# Reshaping a helical minibinder against ribosomal protein mL53

The target is large ribosomal subunit protein mL53 from Phlebobranchia, possibly just one domain of it: MAGPPRFVPTVIGKLVKIARKRPDLTNVSSIQIHMCPWEKNSTSTKSFWMTVSGEKSRKTNRLCPINTNVAHDGSEPTITVQFYDEEKLCIHGQYLTAEEIMYHFNSFCINKGLVKKDTNTTLF

The starting design is a 73-residue minibinder: GNARLRRLRRRLAHLEHERDYLQYLIRIVQKLMEKAKDDDEEREALEDVIDMLRVNLRMVNEEISEVRKAIRQ

Here is the predicted structure of the unmutated complex.
Amino acid sequence: MAGPPRFVPTVIGKLVKIARKRPDLTNVSSIQIHMCPWEKNSTSTKSFWMTVSGEKSRKTNRLCPINTNVAHDGSEPTITVQFYDEEKLCIHGQYLTAEEIMYHFNSFCINKGLVKKDTNTTLF
Amino acid sequence: GNARLRRLRRRLAHLEHERDYLQYLIRIVQKLMEKAKDDDEEREALEDVIDMLRVNLRMVNEEISEVRKAIRQ
């Protein structure tokens, strides 16, 4: 039989793509997530939440709190990321895909890592 | 009264359906992992997907518990 099974839901393929991004929380001091998880406007924000809450992500920085405010009022989803250099990234997820959210999040994390040790330097 | 209880029961039915769907997705991913036993990168990504689905399932189960409490009030 050539090709994948015909009945694999597309949501699994989307989750695999997101899982391969593998977020690194080393430079993240906190994440605050506001969403209505049963509303369509929060689908991508919920995917981000599932990704950063996973063990592979959390083990990169177990001191990073991930706080989720679950609402049922239809309000727009937001992600607020605070970095150890006191900068904030605010993502309004209502019109972004999960891949777009992960791209922006990972881009900021990589930029913070440019001053990190990649050899023998230790940062405090 | 009656309108609030009907809304809560509809919400519970939707949550129970979501729980069953997440469990179904986990079974599919487990079967995909069996087919990918020779591809370490694919197995690792599929393991991460299962972890993500279980995080979501935990939230659904907590919400089911809260809705059931609200129905009893």

The site on the target includes a mostly nonpolar helical stretch (V11, I12, L15, V16, A19), a helical region running from K46 to K56, the loop residues P37, W38 and H72, and V70 on a strand. Two binder helices lie against it.

All structures and outcomes here are computed, with designs compared by their predicted interfaces, and nothing is measured. Each trial makes replacements in the template, the best design so far.

## Trial 1

Y21→V + L32→Q + V60→A + E63→K ranks far worse, and the model cannot place the binder with confidence. In the template, L32 rests on the target's V8, V60 leans on its W38, and E63 hydrogen-bonds to its H72, while Y21 only grazes the surface. Losing nonpolar surface or reversing a charge could each hurt.

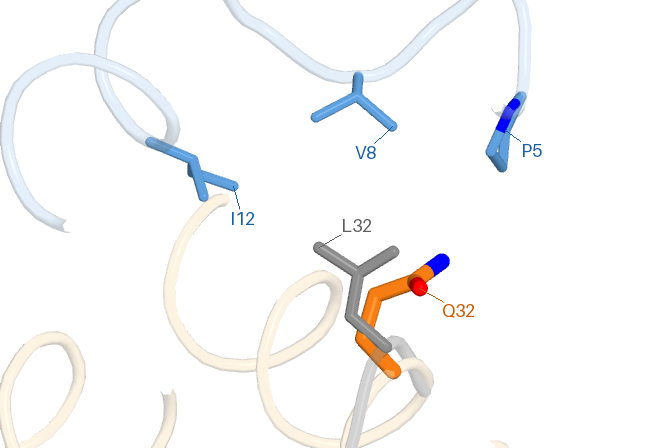
L32→Q laid onto the earlier pose near target P5, V8 and I12, with the old side chain gray, the new one orange and target residues blue. Each close-up shows one of several predicted models, with close polar atoms joined by dashes; the text goes by what most predictions agree on, which may be fewer bonds.

## Trial 2

With A45→K + V60→M, computed binding drops sharply and no reliable pose emerges. The binder's A45 sits against the target's R20, so lysine would bring like charges together. Methionine may also crowd the target's W38, which V60 touches.

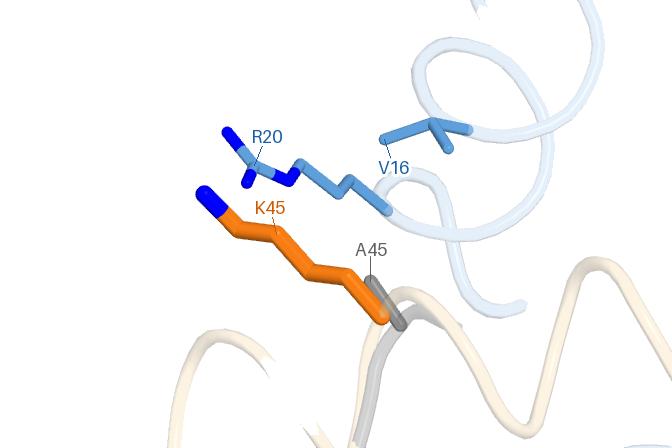
A45→K laid onto the earlier pose, with target V16 and R20.

## Trial 3

R11→I + L15→F ranks about level with the template and is not kept. The binder's positions swap partners: 11 gives up its hydrogen bond to the target's H72 and packs on W38, while 15 leaves W38 for P37 and H72. New contacts elsewhere, including a salt bridge from binder E18 to target K46, bring no net gain.

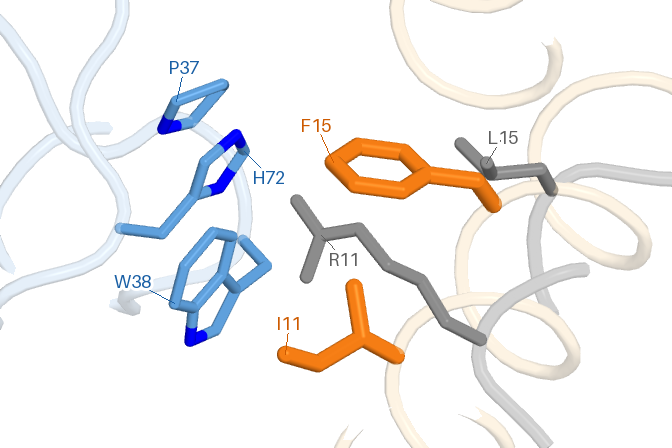
R11→I + L15→F, with target P37, W38 and H72.

## Trial 4

K35→E + M59→F is predicted to bind far more weakly, with no dependable pose. The binder's K35 has no steady partner, but M59 nestles among the target's P37, W38 and W49. A rigid ring may not fit where flexible methionine does.

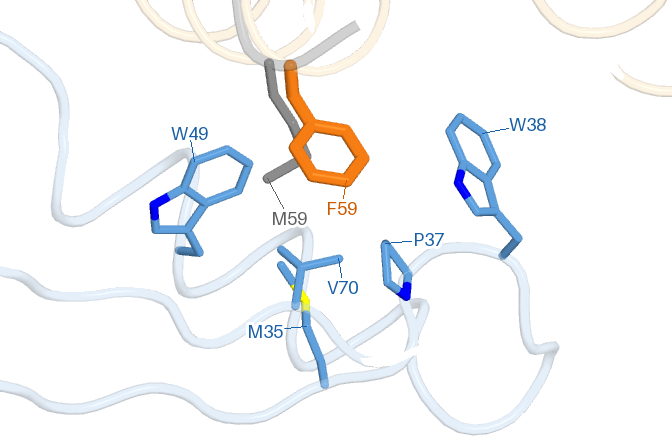
M59→F, with target M35, P37, W38, W49 and V70.

## Trial 5

L32→M + M59→F also ranks far worse and leaves the pose uncertain. Methionine keeps binder position 32 nonpolar beside the target's V8, a mild change. Suspicion falls on F59, shared with the previous trial, though it is never tested alone.

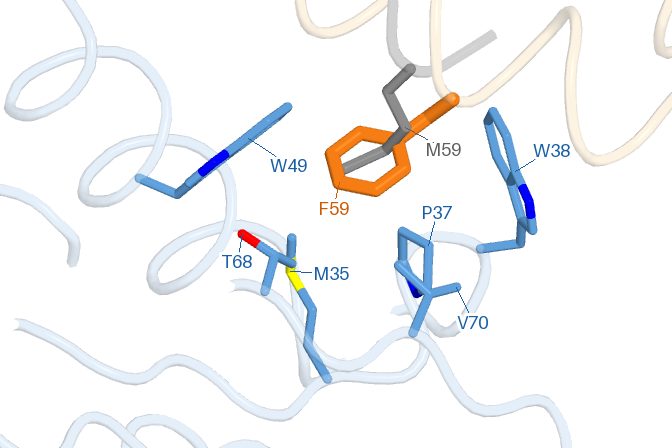
M59→F, with target M35, P37, W38, W49, T68 and V70.

## Trial 6

L15→Y + E44→D is predicted to bind more tightly and becomes the template. Binder residue 15 moves from the target's W38 to its H72, where tyrosine offers both a ring for packing and a hydrogen bond. The binder's H14 now covers W38. The shorter D44 loses the salt bridge to target R22 but keeps the one to K56 and adds a backbone hydrogen bond with it. Either replacement could account for the gain.

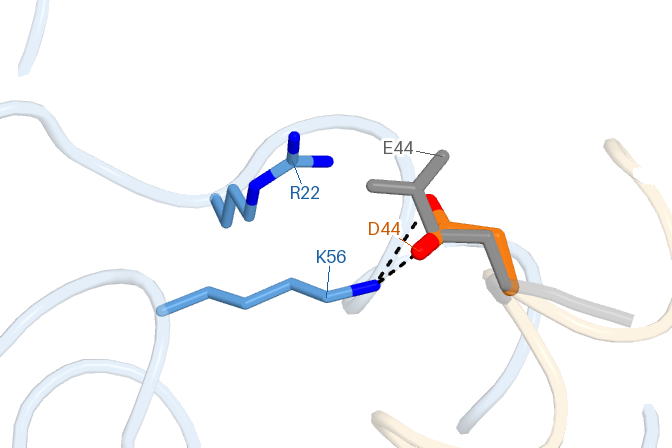
E44→D, with target R22 and K56.

## Trial 7

Computed binding goes down with R11→K + Y24→R. Lysine keeps arginine's charge but not its packing on the target's H72, and the binder's Y15 stops packing there too. R24 loses tyrosine's faint contact with target F7 and P9. Arginine's broad, flat tip may suit the histidine ring better than lysine's amine.

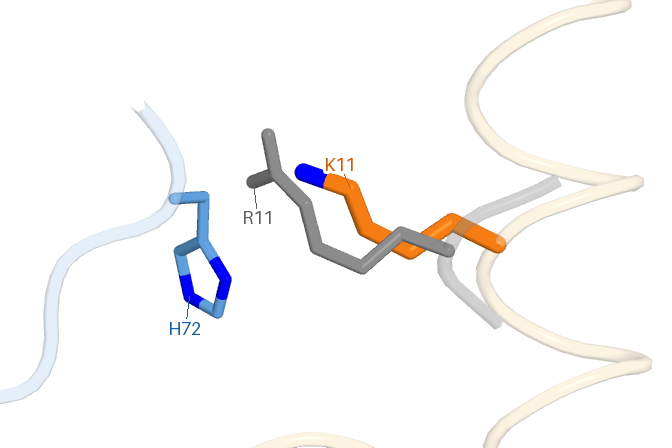
R11→K, with target H72.

## Trial 8

L32→Y + E47→P + V55→P + E63→V is predicted to destabilize the complex severely, and no trustworthy pose remains. The template's L32, V55 and E63 pack on the target's V8, W49 and S53, and V70, respectively. Proline cannot donate a backbone hydrogen bond, so two of them probably disrupt the binder's second helix.

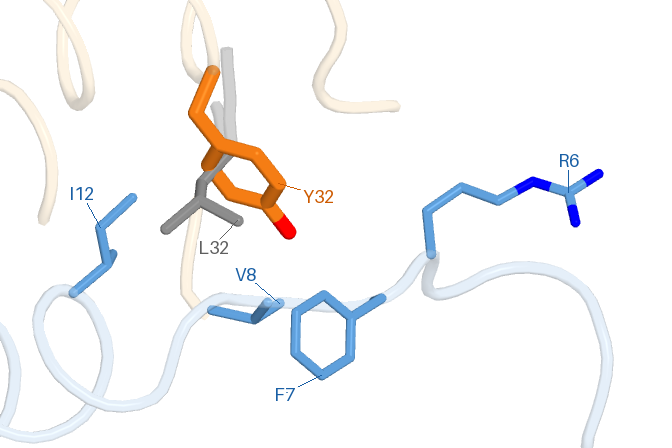
L32→Y, with target R6, F7, V8 and I12.

## Trial 9

L25→E + E63→T ranks far worse. Leucine covers the target's P9, V11 and I12, whereas glutamate only brushes the latter two, perhaps because a charge is costly on this greasy patch. T63 turns from target V70 to hydrogen-bond with W38, while the binder's R11, H14 and Y15 lose contacts with W38 or H72.

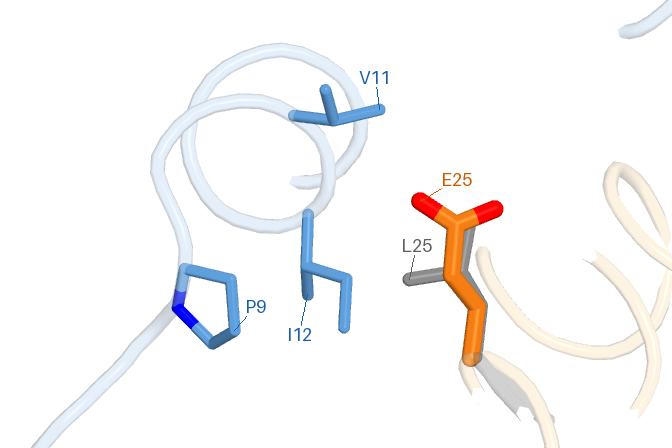
L25→E, with target P9, V11 and I12.

## Trial 10

K31→R leaves computed binding essentially unchanged and is not kept. Neither side chain holds steadily to the target, so exchanging one positive charge for another has little to act on.

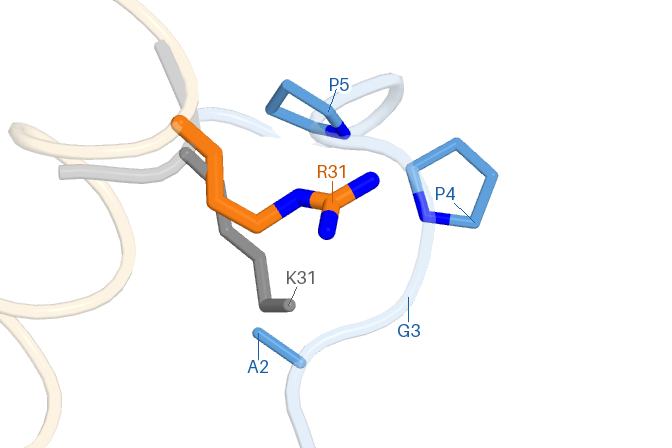
K31→R, with target A2, G3, P4 and P5.

## Trial 11

D51→E is predicted to boost binding, and it enters the template. Both acids hydrogen-bond to the backbone of the target's E55, but glutamate also packs against G54 and E55. Its extra methylene likely lets it lie along the surface while keeping that bond. The gain comes even though the binder's D44 loses its backbone hydrogen bond with target K56.

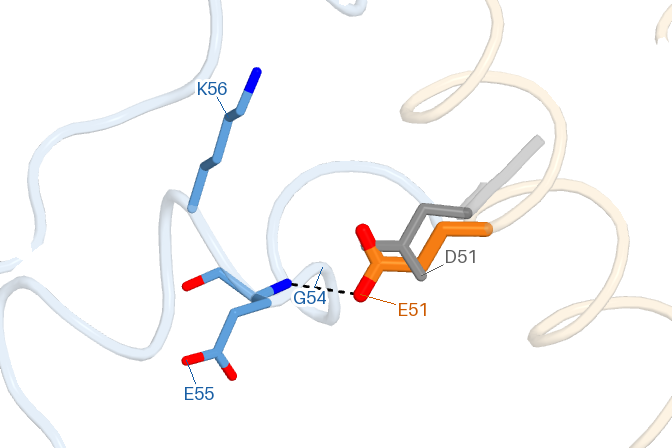
D51→E, with target G54, E55 and K56.

## Trial 12

R10→K + E63→L is predicted to diminish binding greatly. Binder position 10 loses a marginal contact with the target's W38, L63 packs on V70 as glutamate does, and the binder's Y15 no longer packs on H72. These small shifts do not explain so large a fall.

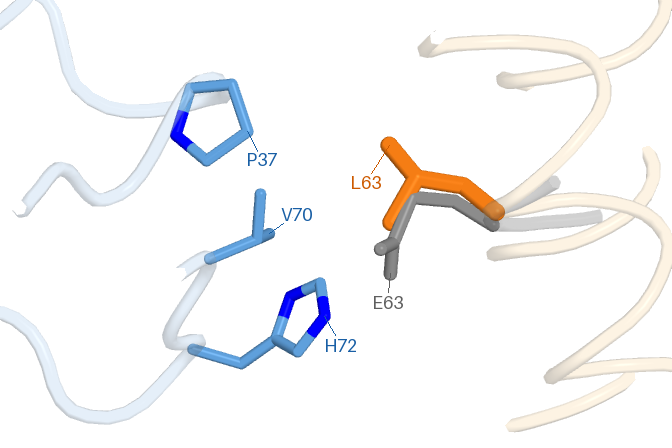
E63→L, with target P37, V70 and H72.

## Trial 13

L25→H + V55→I ranks better, and both replacements carry forward. H25 stays on the target's V11 and I12 but lets go of P9. I55 keeps valine's partners, target W49 and S53, and its extra carbon may fill that space more snugly. Elsewhere, binder E42 gains a salt bridge to target R6, and binder E51 stops packing on target E55. The two effects cannot be separated.

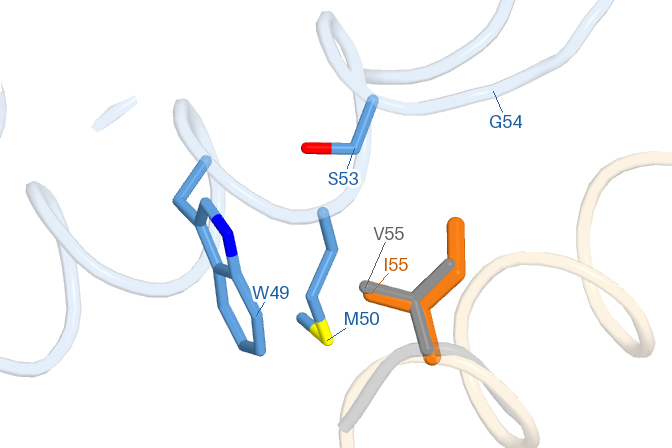
V55→I, with target W49, M50, S53 and G54.

## Trial 14

Computed binding falls steeply with R10→I + R11→E + H25→K + E42→R, and the binder adopts a different pose. Its positions 10 and 11 lose hold of the target's W38, and 11 of H72 as well. K25 leaves target V11 and I12 to bond with the backbone of T68, while R42 trades target R6 for W38. These new partners reflect a relocated binder and say little about the original site.

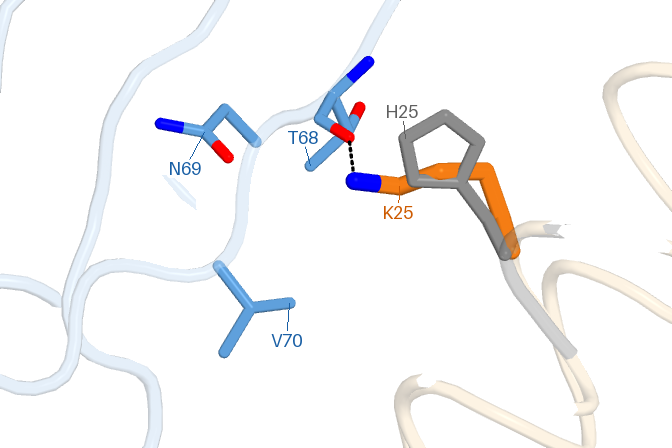
H25→K, with the old binder laid onto the new pose near target T68, N69 and V70.

## Trial 15

R10→Y + I55→Y ranks far worse, with no pose the model can settle on. In the template, R10 lies on the target's W38 and I55 on its W49 and S53. Tyrosine may be too bulky at 55, though the change at 10 could also matter.

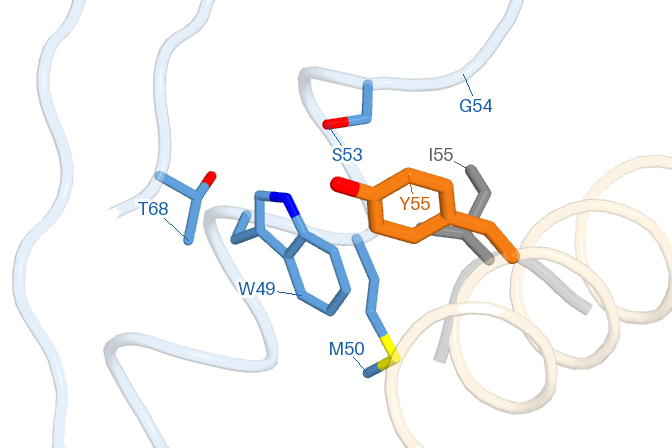
I55→Y laid onto the earlier pose, with target W49, M50, S53, G54 and T68.

## Trial 16

L46→E + D48→P is predicted to bind much more weakly and again lacks a reliable pose. Proline removes the salt bridge from binder D48 to target K56 and probably distorts the helix. The binder's L46 hardly reaches target I12, but a charge there might unsettle the binder's own packing.

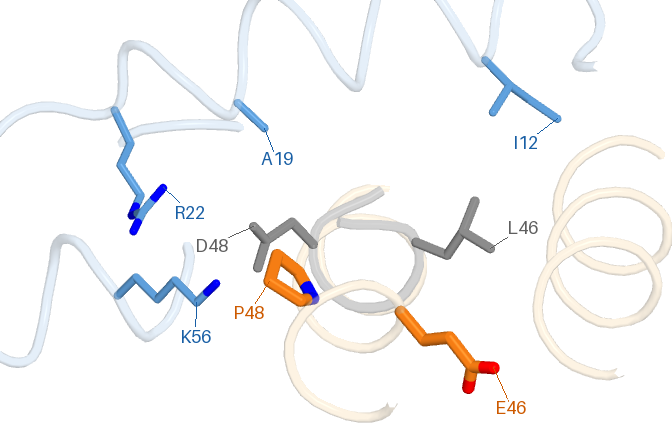
D48→P + L46→E laid onto the earlier pose, with target I12, A19, R22 and K56.

## Trial 17

R11→I + H25→Q ranks worse. I11 still packs on the target's W38 and H72, but Q25 only skims V11 and I12, which histidine's ring covers. That lost packing is the likelier cause, since I11 was part of a neutral pair in trial 3.

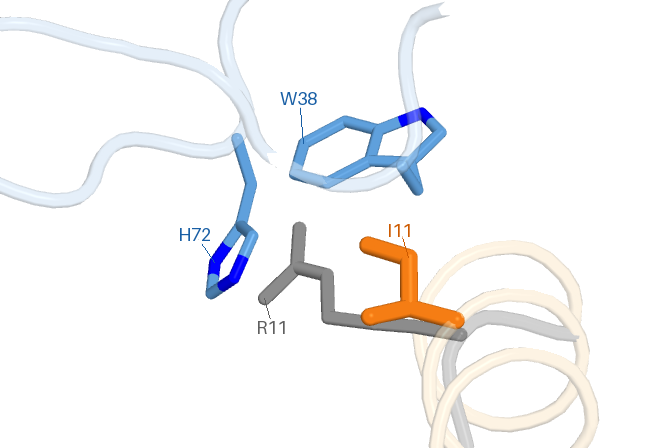
R11→I, with target W38 and H72.

## Trial 18

E63→Q makes no real difference to the ranking and is not kept. Glutamine still packs on the target's V70 but drops the hydrogen bond to H72. Neither that bond nor the negative charge appears essential.

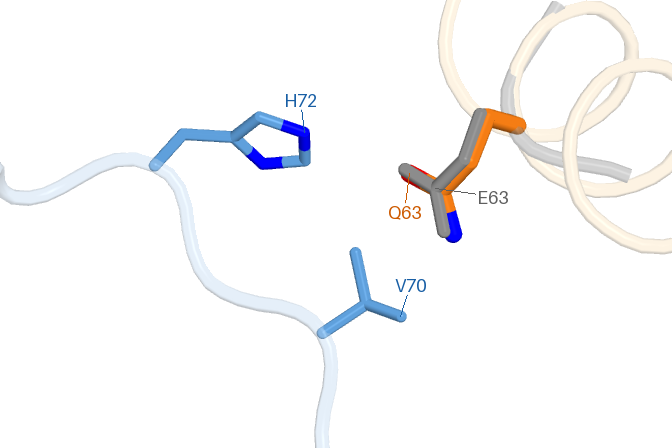
E63→Q, with target V70 and H72.

## Trial 19

H14→F + E41→D + E42→R + E63→Q is predicted to stabilize the complex and becomes the template. Histidine at 14 touches only the target's W38, while phenylalanine spans P37 and W38. The binder's Y15 also gains P37, and its E18 forms a salt bridge to target K46. D41 has no steady partner, R42 gives up the bridge to target R6, and Q63, neutral alone, only grazes target V70 and H72. F14 is the most plausible contributor, but it is not isolated.

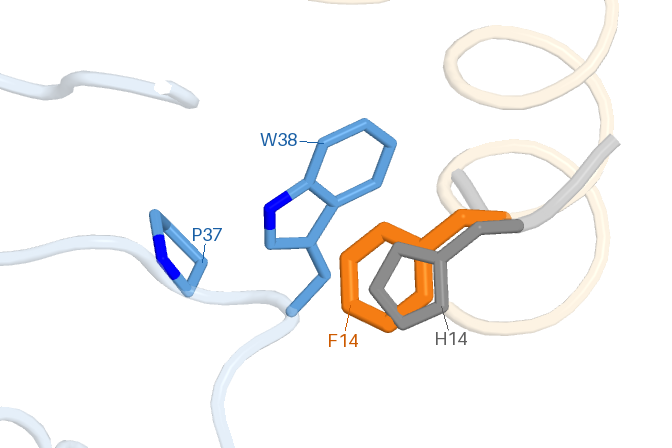
H14→F, with target P37 and W38.

## The resulting design

The best design overall comes from trial 19. It carries H14→F + L15→Y + L25→H + E41→D + E42→R + E44→D + D51→E + V55→I + E63→Q and ranks far better than the start, with a confidently predicted interface.

Its sequence is: GNARLRRLRRRLAFYEHERDYLQYHIRIVQKLMEKAKDDDDRRDALEDVIEMLRINLRMVNEQISEVRKAIRQ

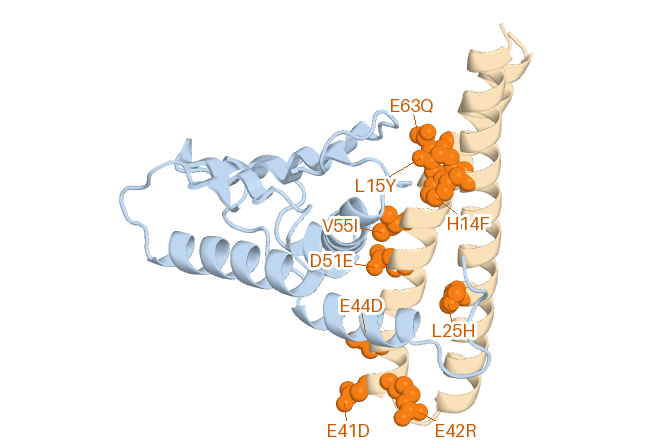
The final complex, with the target pale blue, the binder pale orange and side chains that differ from the start as orange spheres.

## What this target wants

On the binder's first helix, the predictions favor flat side chains around the target's P37, W38 and H72: arginine at 11, phenylalanine at 14 and tyrosine at 15. Nearby, the binder's E18 pairs with target K46. The nonpolar patch at target V11 and I12 is covered by histidine or leucine at binder position 25, with I28 and V29 beside it.

On the second helix, they favor medium-sized nonpolar residues. The binder's V49, M52 and L53 cover target L15, V16, A19 and M50, while its I55 and M59 flank target W49. Acids complete the edge, with binder D44 and D48 at target K56 and glutamate at 51 reaching the backbone of target E55. That glutamate is the only gain shown by a single replacement.

The predictions disfavor prolines in the second helix, aromatic rings at binder positions 55 and 59, and charged residues or glutamine at 25. Position 63 accepts glutamate or glutamine, while every variant with another residue there ranks far worse. All these warnings come from combined replacements, so each remains an inference.